# Single changes to a minibinder against a PC4 domain protein

The target is a protein from Autobranchia that contains the C-terminal domain of transcriptional coactivator p15 (PC4). The sequence used may cover only one domain.

Target sequence: MTSSSSCGSIGFHRSKFVQAKEWKDQIRIDVREWELKDGKLIPTRKGISLSLNRWKLLTNSFDKLDQALAEQKDHSSHLGRNVYSSVQARANCVNIRQYWLPPNETEVVPTRKGITLRPGEYAKLKDVASVIGDFVPELNSIVPCPYSSDHQNQLGFLRCSECNPDNFLVW

Starting binder, 76 residues: PASLSFLFDLSGLSDGDNLPVEIEYEPPTESIAQLLLEDGPPPREVDGRYVIEVSPDGARAIIRRLLAAAEEEEEQ

In silico complex, binder last:
């Protein structure tokens, strides 16, 4: 009798990993399902690659995600452009996912670019956040876009294509 | 050329607050292997990868030392 198979469950021989890797001369933090196949770990398409700015916004959302899990309430935090971290209270999981707005629709929908974490996996993600700055020292100098002085007033926020969550044209 | 990479396992079993880290370095050298043995619990070797389980403070320390050792070996 398996009662927890719906939230972030992974199949046999799979696990979720975080890795910092370079892509197009930029460091990105990849959160992704990997499959153990014939003794080798192979990444799957189930995951999301975050810029350092977006990773920093994710870590800044941890307090809200924690509160939402504890209170069993839905929550969503914008990580820039079309990416959100969220708590799905009914499933008791944390989701980090890219969304899009289909043509002629009024509600955004999730894409396949994302990952869902059980509470134990989310706790480990927070552990990674506490150490990854030693592997990726560039994180120590990042000021996420919404916190820069240009964006602390309403006009600066609305002009930024990354910060404004209602700017679906750039998604 | 030598490479050193880290994969942080979110789904693996671990004791308490320990963080499982998969470490891959190629080509392996005696100095990097020695560091894995000296500064924490002995690593488990799984199909050419090393797995350590350390506290977050321990992970920071090992990562710093492995990166420094890898840089030194590239200079030779």
């Amino acid at each position: 009798m398996t009662s927890s198979s719906s939230c972030g469950s992974i199949g046999f021989h799979r696990s979720k990993f975080v890795q910092a890797k370079e892509w197009k001369d930029q460091i990105r933090i990849d959160v992704r399902e990997w499959e153990l196949k014939d003794g080798k770990l192979i990444p799957t398409r189930k995951g999301i690659s975050l810029s350092l700015n977006r990773w920093k916004l994710l870590t800044n959302s941890f307090d809200k995600l924690d509160q939402a899990l504890a209170e069993q309430k839905d929550h969503s935090s914008h990580l820039g452009r079309n990416v959100y971290s969220s708590v799905q209270a009914r499933a008791n999981c944390v989701n980090i996912r890219q969304y899009w707005l289909p043509p002629n629709e009024t509600e955004v929908v999730p894409t396949r670019k994302g990952i869902t974490l059980r509470p134990g996996e989310y706790a480990k993600l927070k552990d990674v956040a506490s150490v990854i700055g030693d592997f990726v020292p560039e994180l120590n100098s990042i000021v996420p876009c919404p916190y820069s002085s240009d964006h602390q007033n309403q006009l600066g926020f609305l002009r930024c294509s990354e910060c404004n969550p209602d700017n679906f044209l750039v998604w | 050329p030598a490479s050193l990479s880290f994969l942080f396992d979110l789904s693996g079993l671990s004791d308490g607050d320990n963080l499982p880290v998969e470490i891959e370095y190629e080509p392996p050298t005696e100095s990097i292997a020695q560091l894995l043995l000296e500064d924490g619990p002995p690593p488990r070797e799984v199909d050419g990868r090393y797995v350590i389980e350390v506290s977050p403070d321990g992970a920071r320390a090992i990562i710093r030392r492995l990166l420094a050792a890898a840089e030194e070996e590239e200079e030779q």

The site spans the target's strand residues Ser15 to Gln19, its helical residues between Gly120 and Phe135, and neighbors such as Trp34 and Leu41. Every structure and binding outcome here comes from computation, not measurement. Each trial alters the current lead, initially the starting binder, and is compared with it.

## Trial 1: p.Asn18Lys

The binder's loop residue Asn18 hydrogen-bonds through its backbone to target Lys124. The predicted interface after p.Asn18Lys is plausibly less stable. The variant cannot be placed reliably, but a positive charge near the target's lysine may be unfavorable.

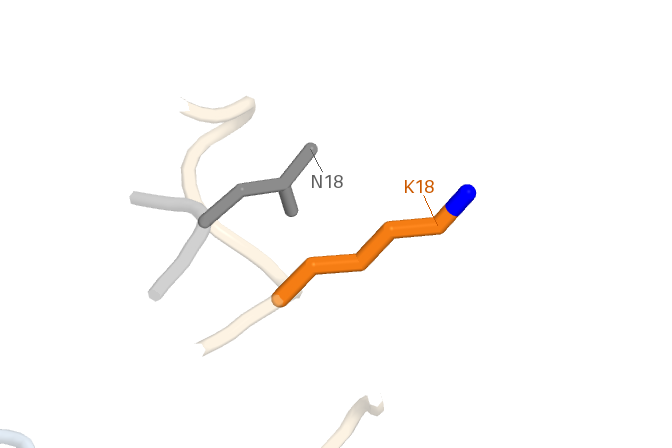
Close-up of p.Asn18Lys, with the old side chain gray and the new one orange; target residues, blue elsewhere, are too distant to draw. Throughout, dashed lines are the polar contacts of just the one model drawn; some don't hold up in repeat predictions, and the text doesn't count them.

## Trial 2: p.Leu7Met

Leu7, in the binder's first strand, rests against target Phe17, Gln19 and Trp34. For the p.Leu7Met variant, the predicted strength of binding persists. Methionine reaches the same residues, suggesting that either flexible hydrophobic side chain suits this partly aromatic surface. The current lead keeps leucine.

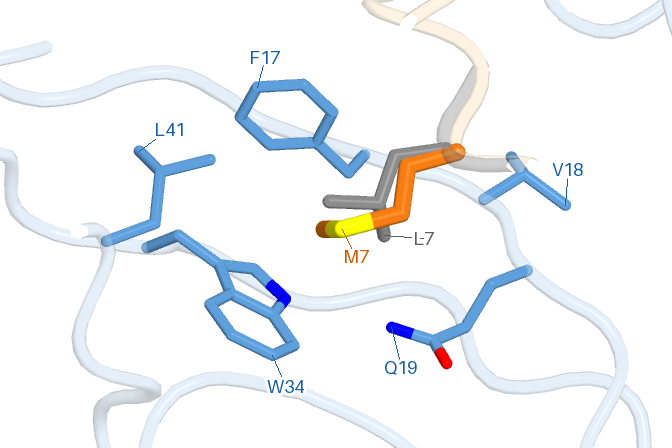
p.Leu7Met with target Phe17, Val18, Gln19, Trp34 and Leu41.

## Trial 3: p.Phe8Tyr

Binder Phe8 forms a backbone hydrogen bond with target Val18 and lies against Val18, Val128 and Val131. According to the model, p.Phe8Tyr likely diminishes binding greatly. No dependable pose emerges. The added hydroxyl may lack both room and a polar partner among the valines.

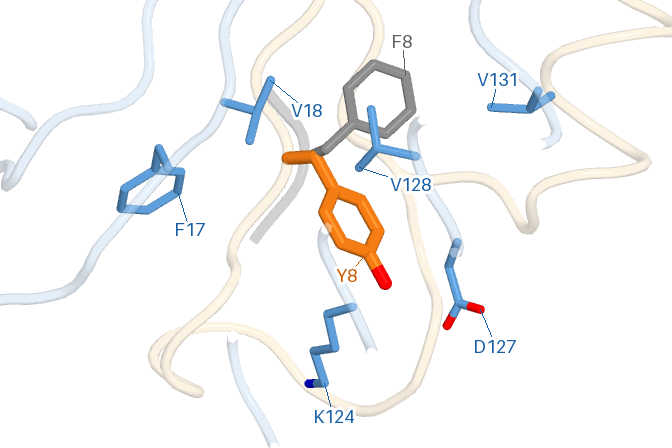
p.Phe8Tyr with target Phe17, Val18, Lys124, Asp127, Val128 and Val131.

## Trial 4: p.Ser5Ala

Ser5, in the binder's first strand, has no consistent contact with the target. The modelled interface after p.Ser5Ala is plausibly far less stable. The variant's placement is uncertain, and the contacts do not explain the loss.

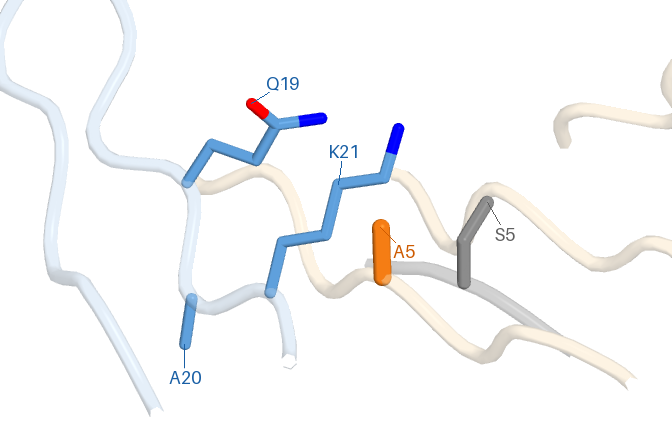
p.Ser5Ala with target Gln19, Ala20 and Lys21.

## Trial 5: p.Leu10Gln

The binder's loop residue Leu10 bonds backbone to backbone with target Lys16 and nestles among Lys16, Val18, Glu121, Lys124 and Leu125. With p.Leu10Gln, the predicted strength of binding shrinks sharply. The model finds no reliable arrangement, probably because a polar amide is costly to bury beside valine and leucine.

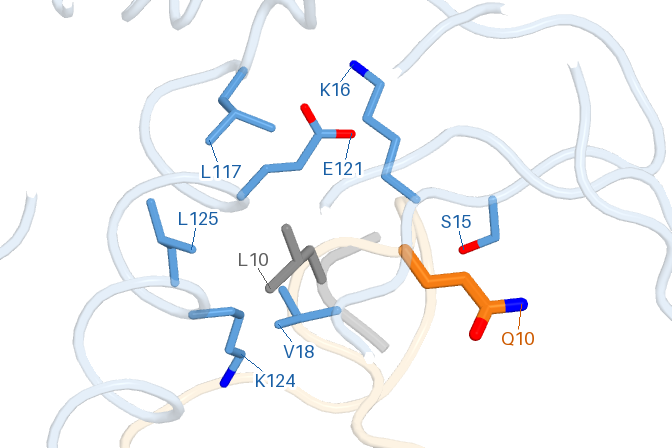
p.Leu10Gln laid onto the earlier design's pose, with target Lys16, Val18, Glu121, Lys124 and Leu125.

## Trial 6: p.Leu67Ala

Leu67, in the binder's second helix, leans on target Phe135. The model indicates that p.Leu67Ala likely diminishes binding. The resulting pose is uncertain, but alanine is presumably too short to cover the aromatic ring.

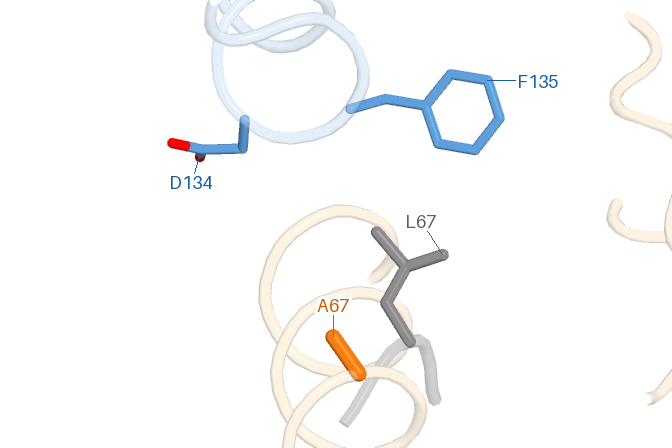
p.Leu67Ala laid onto the earlier design's pose, with target Asp134 and Phe135.

## Trial 7: p.Gly12Asn

The binder's loop residue Gly12 only grazes target Ser15. The computed interface after p.Gly12Asn is plausibly as stable as before. Asparagine brushes target Lys124 instead, and neither marginal contact seems to matter much. The starting binder remains the current lead.

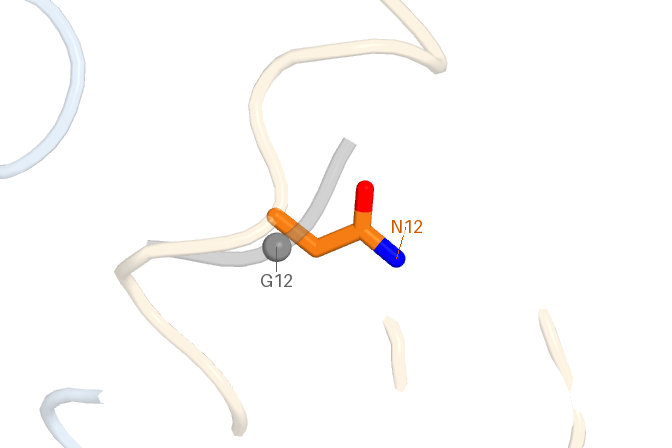
p.Gly12Asn, with no target residue near enough to draw.

## Trial 8: p.Pro20Arg

Pro20, in the binder's second strand, makes no lasting target contact. For the p.Pro20Arg variant, the predicted strength of binding grows, and it becomes the current lead. Arginine also makes no lasting contact, and binder Leu19 loses touch with target Val128, so contacts do not explain the gain. Removing proline may help the strand form regular backbone bonds.

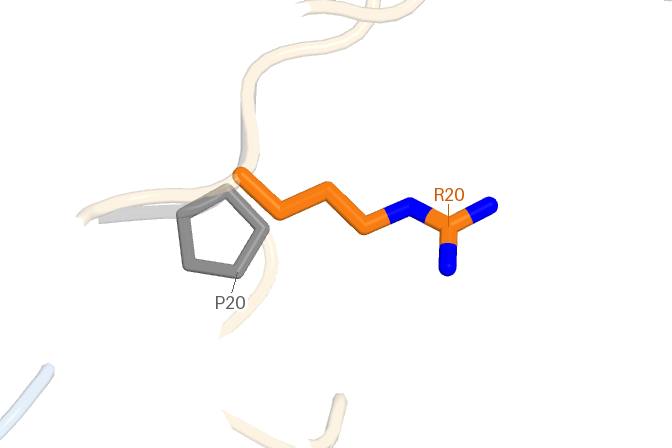
p.Pro20Arg, with no target residue within drawing range.

## Trial 9: p.Glu22Leu

Glu22, also in the binder's second strand, lies against target Phe17. From what the model says, p.Glu22Leu likely enhances binding greatly, and the change joins Arg20 in the current lead. Leucine still meets Phe17 and probably suits its ring better than a charged carboxylate does.

Elsewhere, binder Phe8 gains target Ile132, binder Leu10 gains target Leu117, and binder Leu19 trades target Asp127 for Val128. Binder Arg49 loses target Leu41. The pattern suggests a more hydrophobic fit.

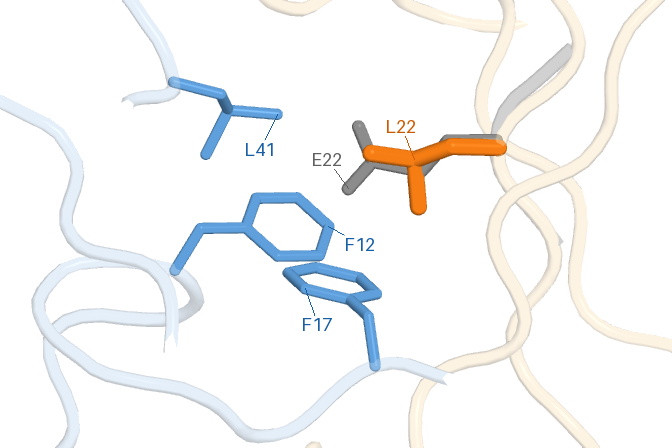
p.Glu22Leu with target Phe12, Phe17 and Leu41.

## Trial 10: p.Thr29Ser

The binder's loop residue Thr29 does not consistently touch the target. The predicted interface after p.Thr29Ser is plausibly just as stable. Serine likewise stays clear, and binder Phe8 loses target Ile132, a contact that therefore seems dispensable. The current lead keeps threonine.

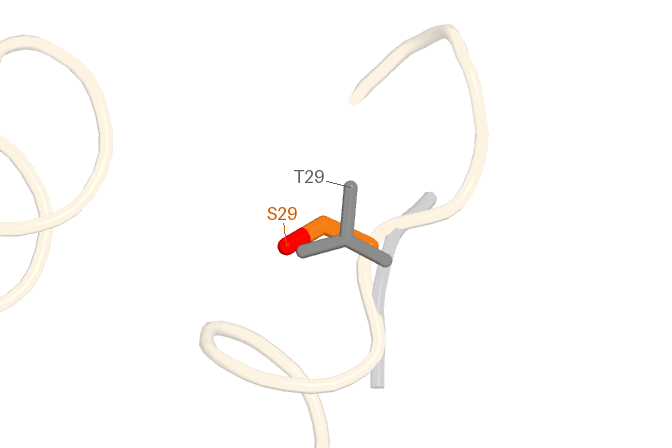
p.Thr29Ser, with no target residue close enough to show.

## Trial 11: p.Asp47Tyr

The binder's loop residue Asp47 sits against target Lys40 and Leu41 and hydrogen-bonds to the Leu41 backbone. For p.Asp47Tyr, the expected strength of binding shrinks greatly. Tyrosine holds no lasting contact, and binder Leu10, Val46 and Ala59 lose target Leu117, Leu41 and Val131, respectively. The short, acidic aspartate probably anchors this loop near the lysine in a way a bulky ring cannot.

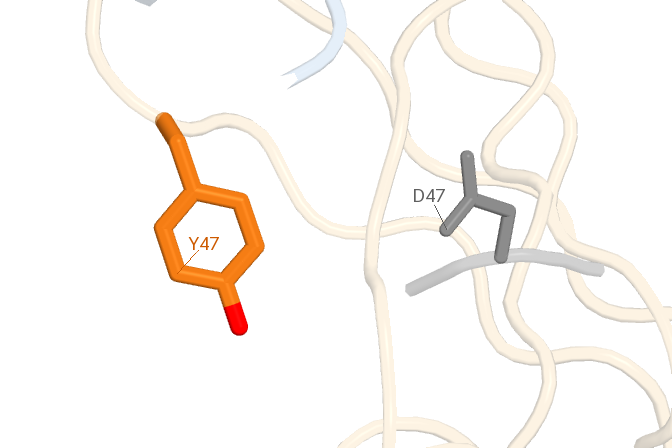
p.Asp47Tyr, with the old binder laid onto the new pose and no target residue near enough to draw.

## Trial 12: p.Gly16Pro

The backbone of binder loop residue Gly16 hydrogen-bonds to target Lys124. In the model, p.Gly16Pro likely diminishes binding substantially. Proline touches target Asp127 instead. Binder Ser11 loses its hydrogen bond to target Glu121, while binder Leu10 and Asp47 lose their packing against target Leu117 and Leu41, respectively. The rigid ring may forbid a loop shape that glycine allows.

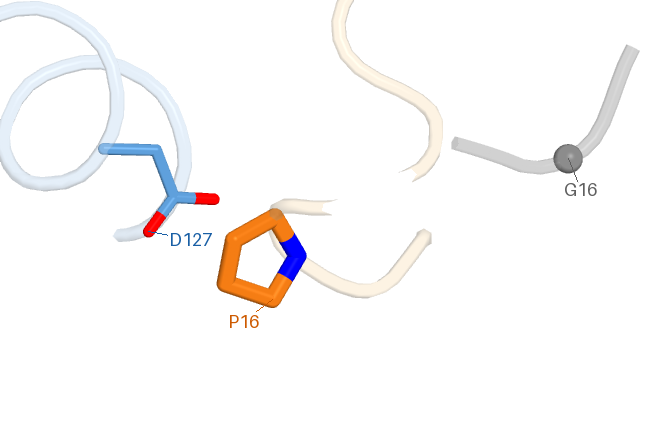
p.Gly16Pro with target Asp127, the old binder laid onto the new pose.

## Trial 13: p.Leu10Ile

In the current lead, binder Leu10 touches target Lys16, Val18, Leu117, Glu121, Lys124 and Leu125. The modelled interface after p.Leu10Ile is plausibly as stable as before. Isoleucine keeps the backbone bond and every neighbor except Glu121, which also loses its hydrogen bond with binder Ser11. Unlike glutamine, isoleucine is nonpolar, which likely explains the tolerance. Leucine stays.

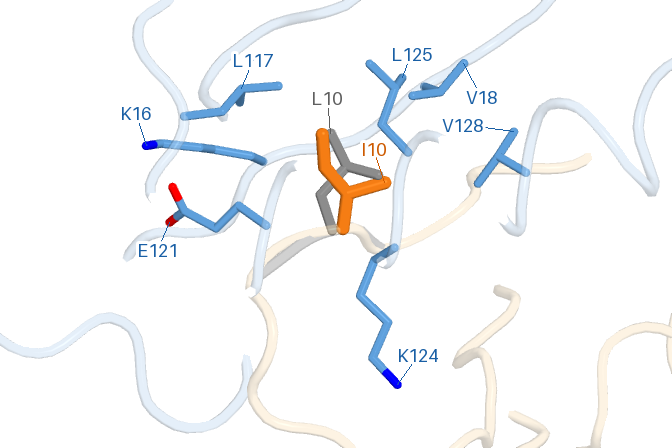
p.Leu10Ile with target Lys16, Val18, Leu117, Glu121, Lys124, Leu125 and Val128.

## Trial 14: p.Leu67Ile

Binder Leu67 still rests against target Phe135. With p.Leu67Ile, the predicted strength of binding persists. Isoleucine preserves the contact. Together with the alanine result, this suggests that hydrophobic bulk matters more than branching. The current lead is unchanged.

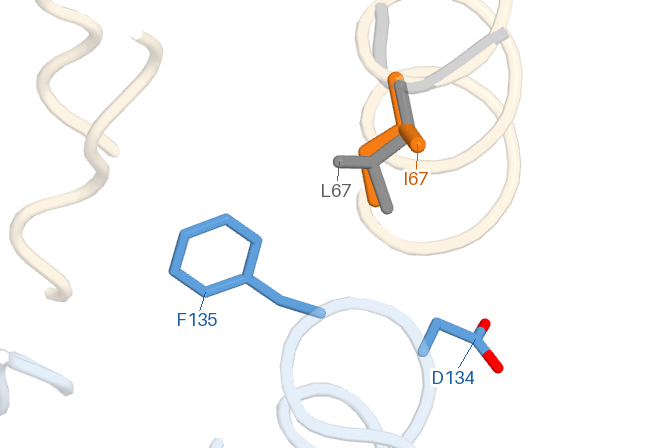
p.Leu67Ile with target Asp134 and Phe135.

## Trial 15: p.Leu10Val

Binder Leu10 occupies the pocket lined by target Val18, Leu117 and Leu125, beside Lys16, Glu121 and Lys124. The model suggests that p.Leu10Val likely has little effect on binding. Valine keeps the backbone bond and its contacts with target Lys16, Lys124 and Leu125, but loses the others, and binder Ser11 no longer hydrogen-bonds to target Glu121. Nonpolar character appears more important here than filling the pocket. The change is not carried forward.

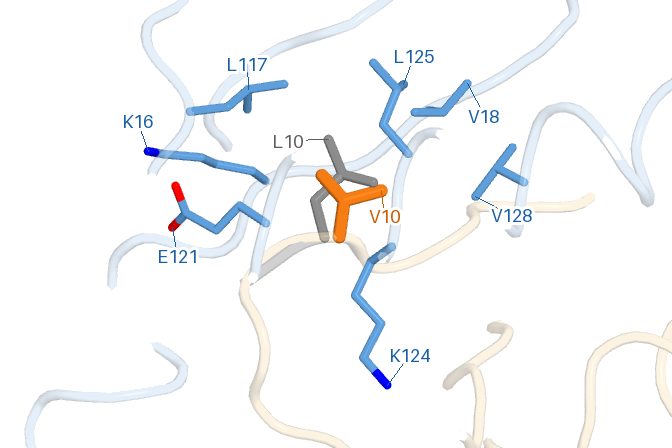
p.Leu10Val with target Lys16, Val18, Leu117, Glu121, Lys124, Leu125 and Val128.

## The resulting design

The best design carries p.Pro20Arg and p.Glu22Leu. Its interface is modelled with confidence, and its predicted binding is far better than that of the starting binder.

Final sequence: PASLSFLFDLSGLSDGDNLRVLIEYEPPTESIAQLLLEDGPPPREVDGRYVIEVSPDGARAIIRRLLAAAEEEEEQ

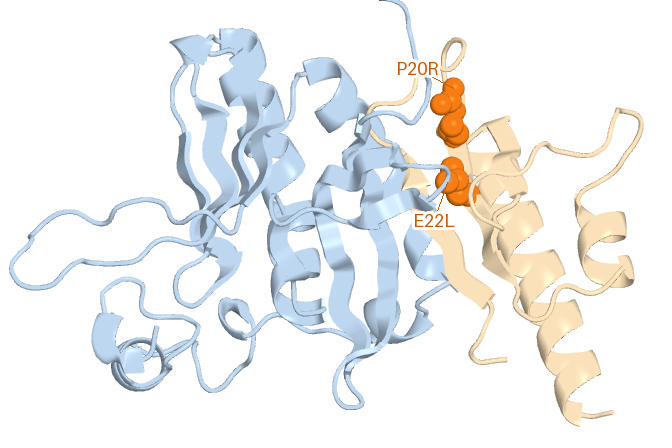
The final complex, with the target pale blue, the binder pale orange and the changed side chains as orange spheres.

## What the target wants from a binder

The predictions favor a binder whose backbone pairs with target Lys16 and Val18, flanked by nonpolar side chains. On the binder, that means phenylalanine at 8 among the target's valines, and leucine, isoleucine or valine at 10. Target Phe17 is best met by leucine at binder position 22, with leucine or methionine at 7. Target Phe135 favors leucine or isoleucine at binder position 67.

The favored polar features are binder Asp47 beside target Lys40 and Leu41, and binder Gly16 and Asn18 bonding to target Lys124. Binder Arg64 forms a salt bridge with target Asp134, though its contribution is untested. Binder Ser5 and Arg20 are preferred for reasons the contacts do not reveal.

In the binder, the predictions argue against added polarity at 8 or 10, glutamate at 22, proline at 16 or 20, lysine at 18, tyrosine at 47, and alanine at 5 or 67.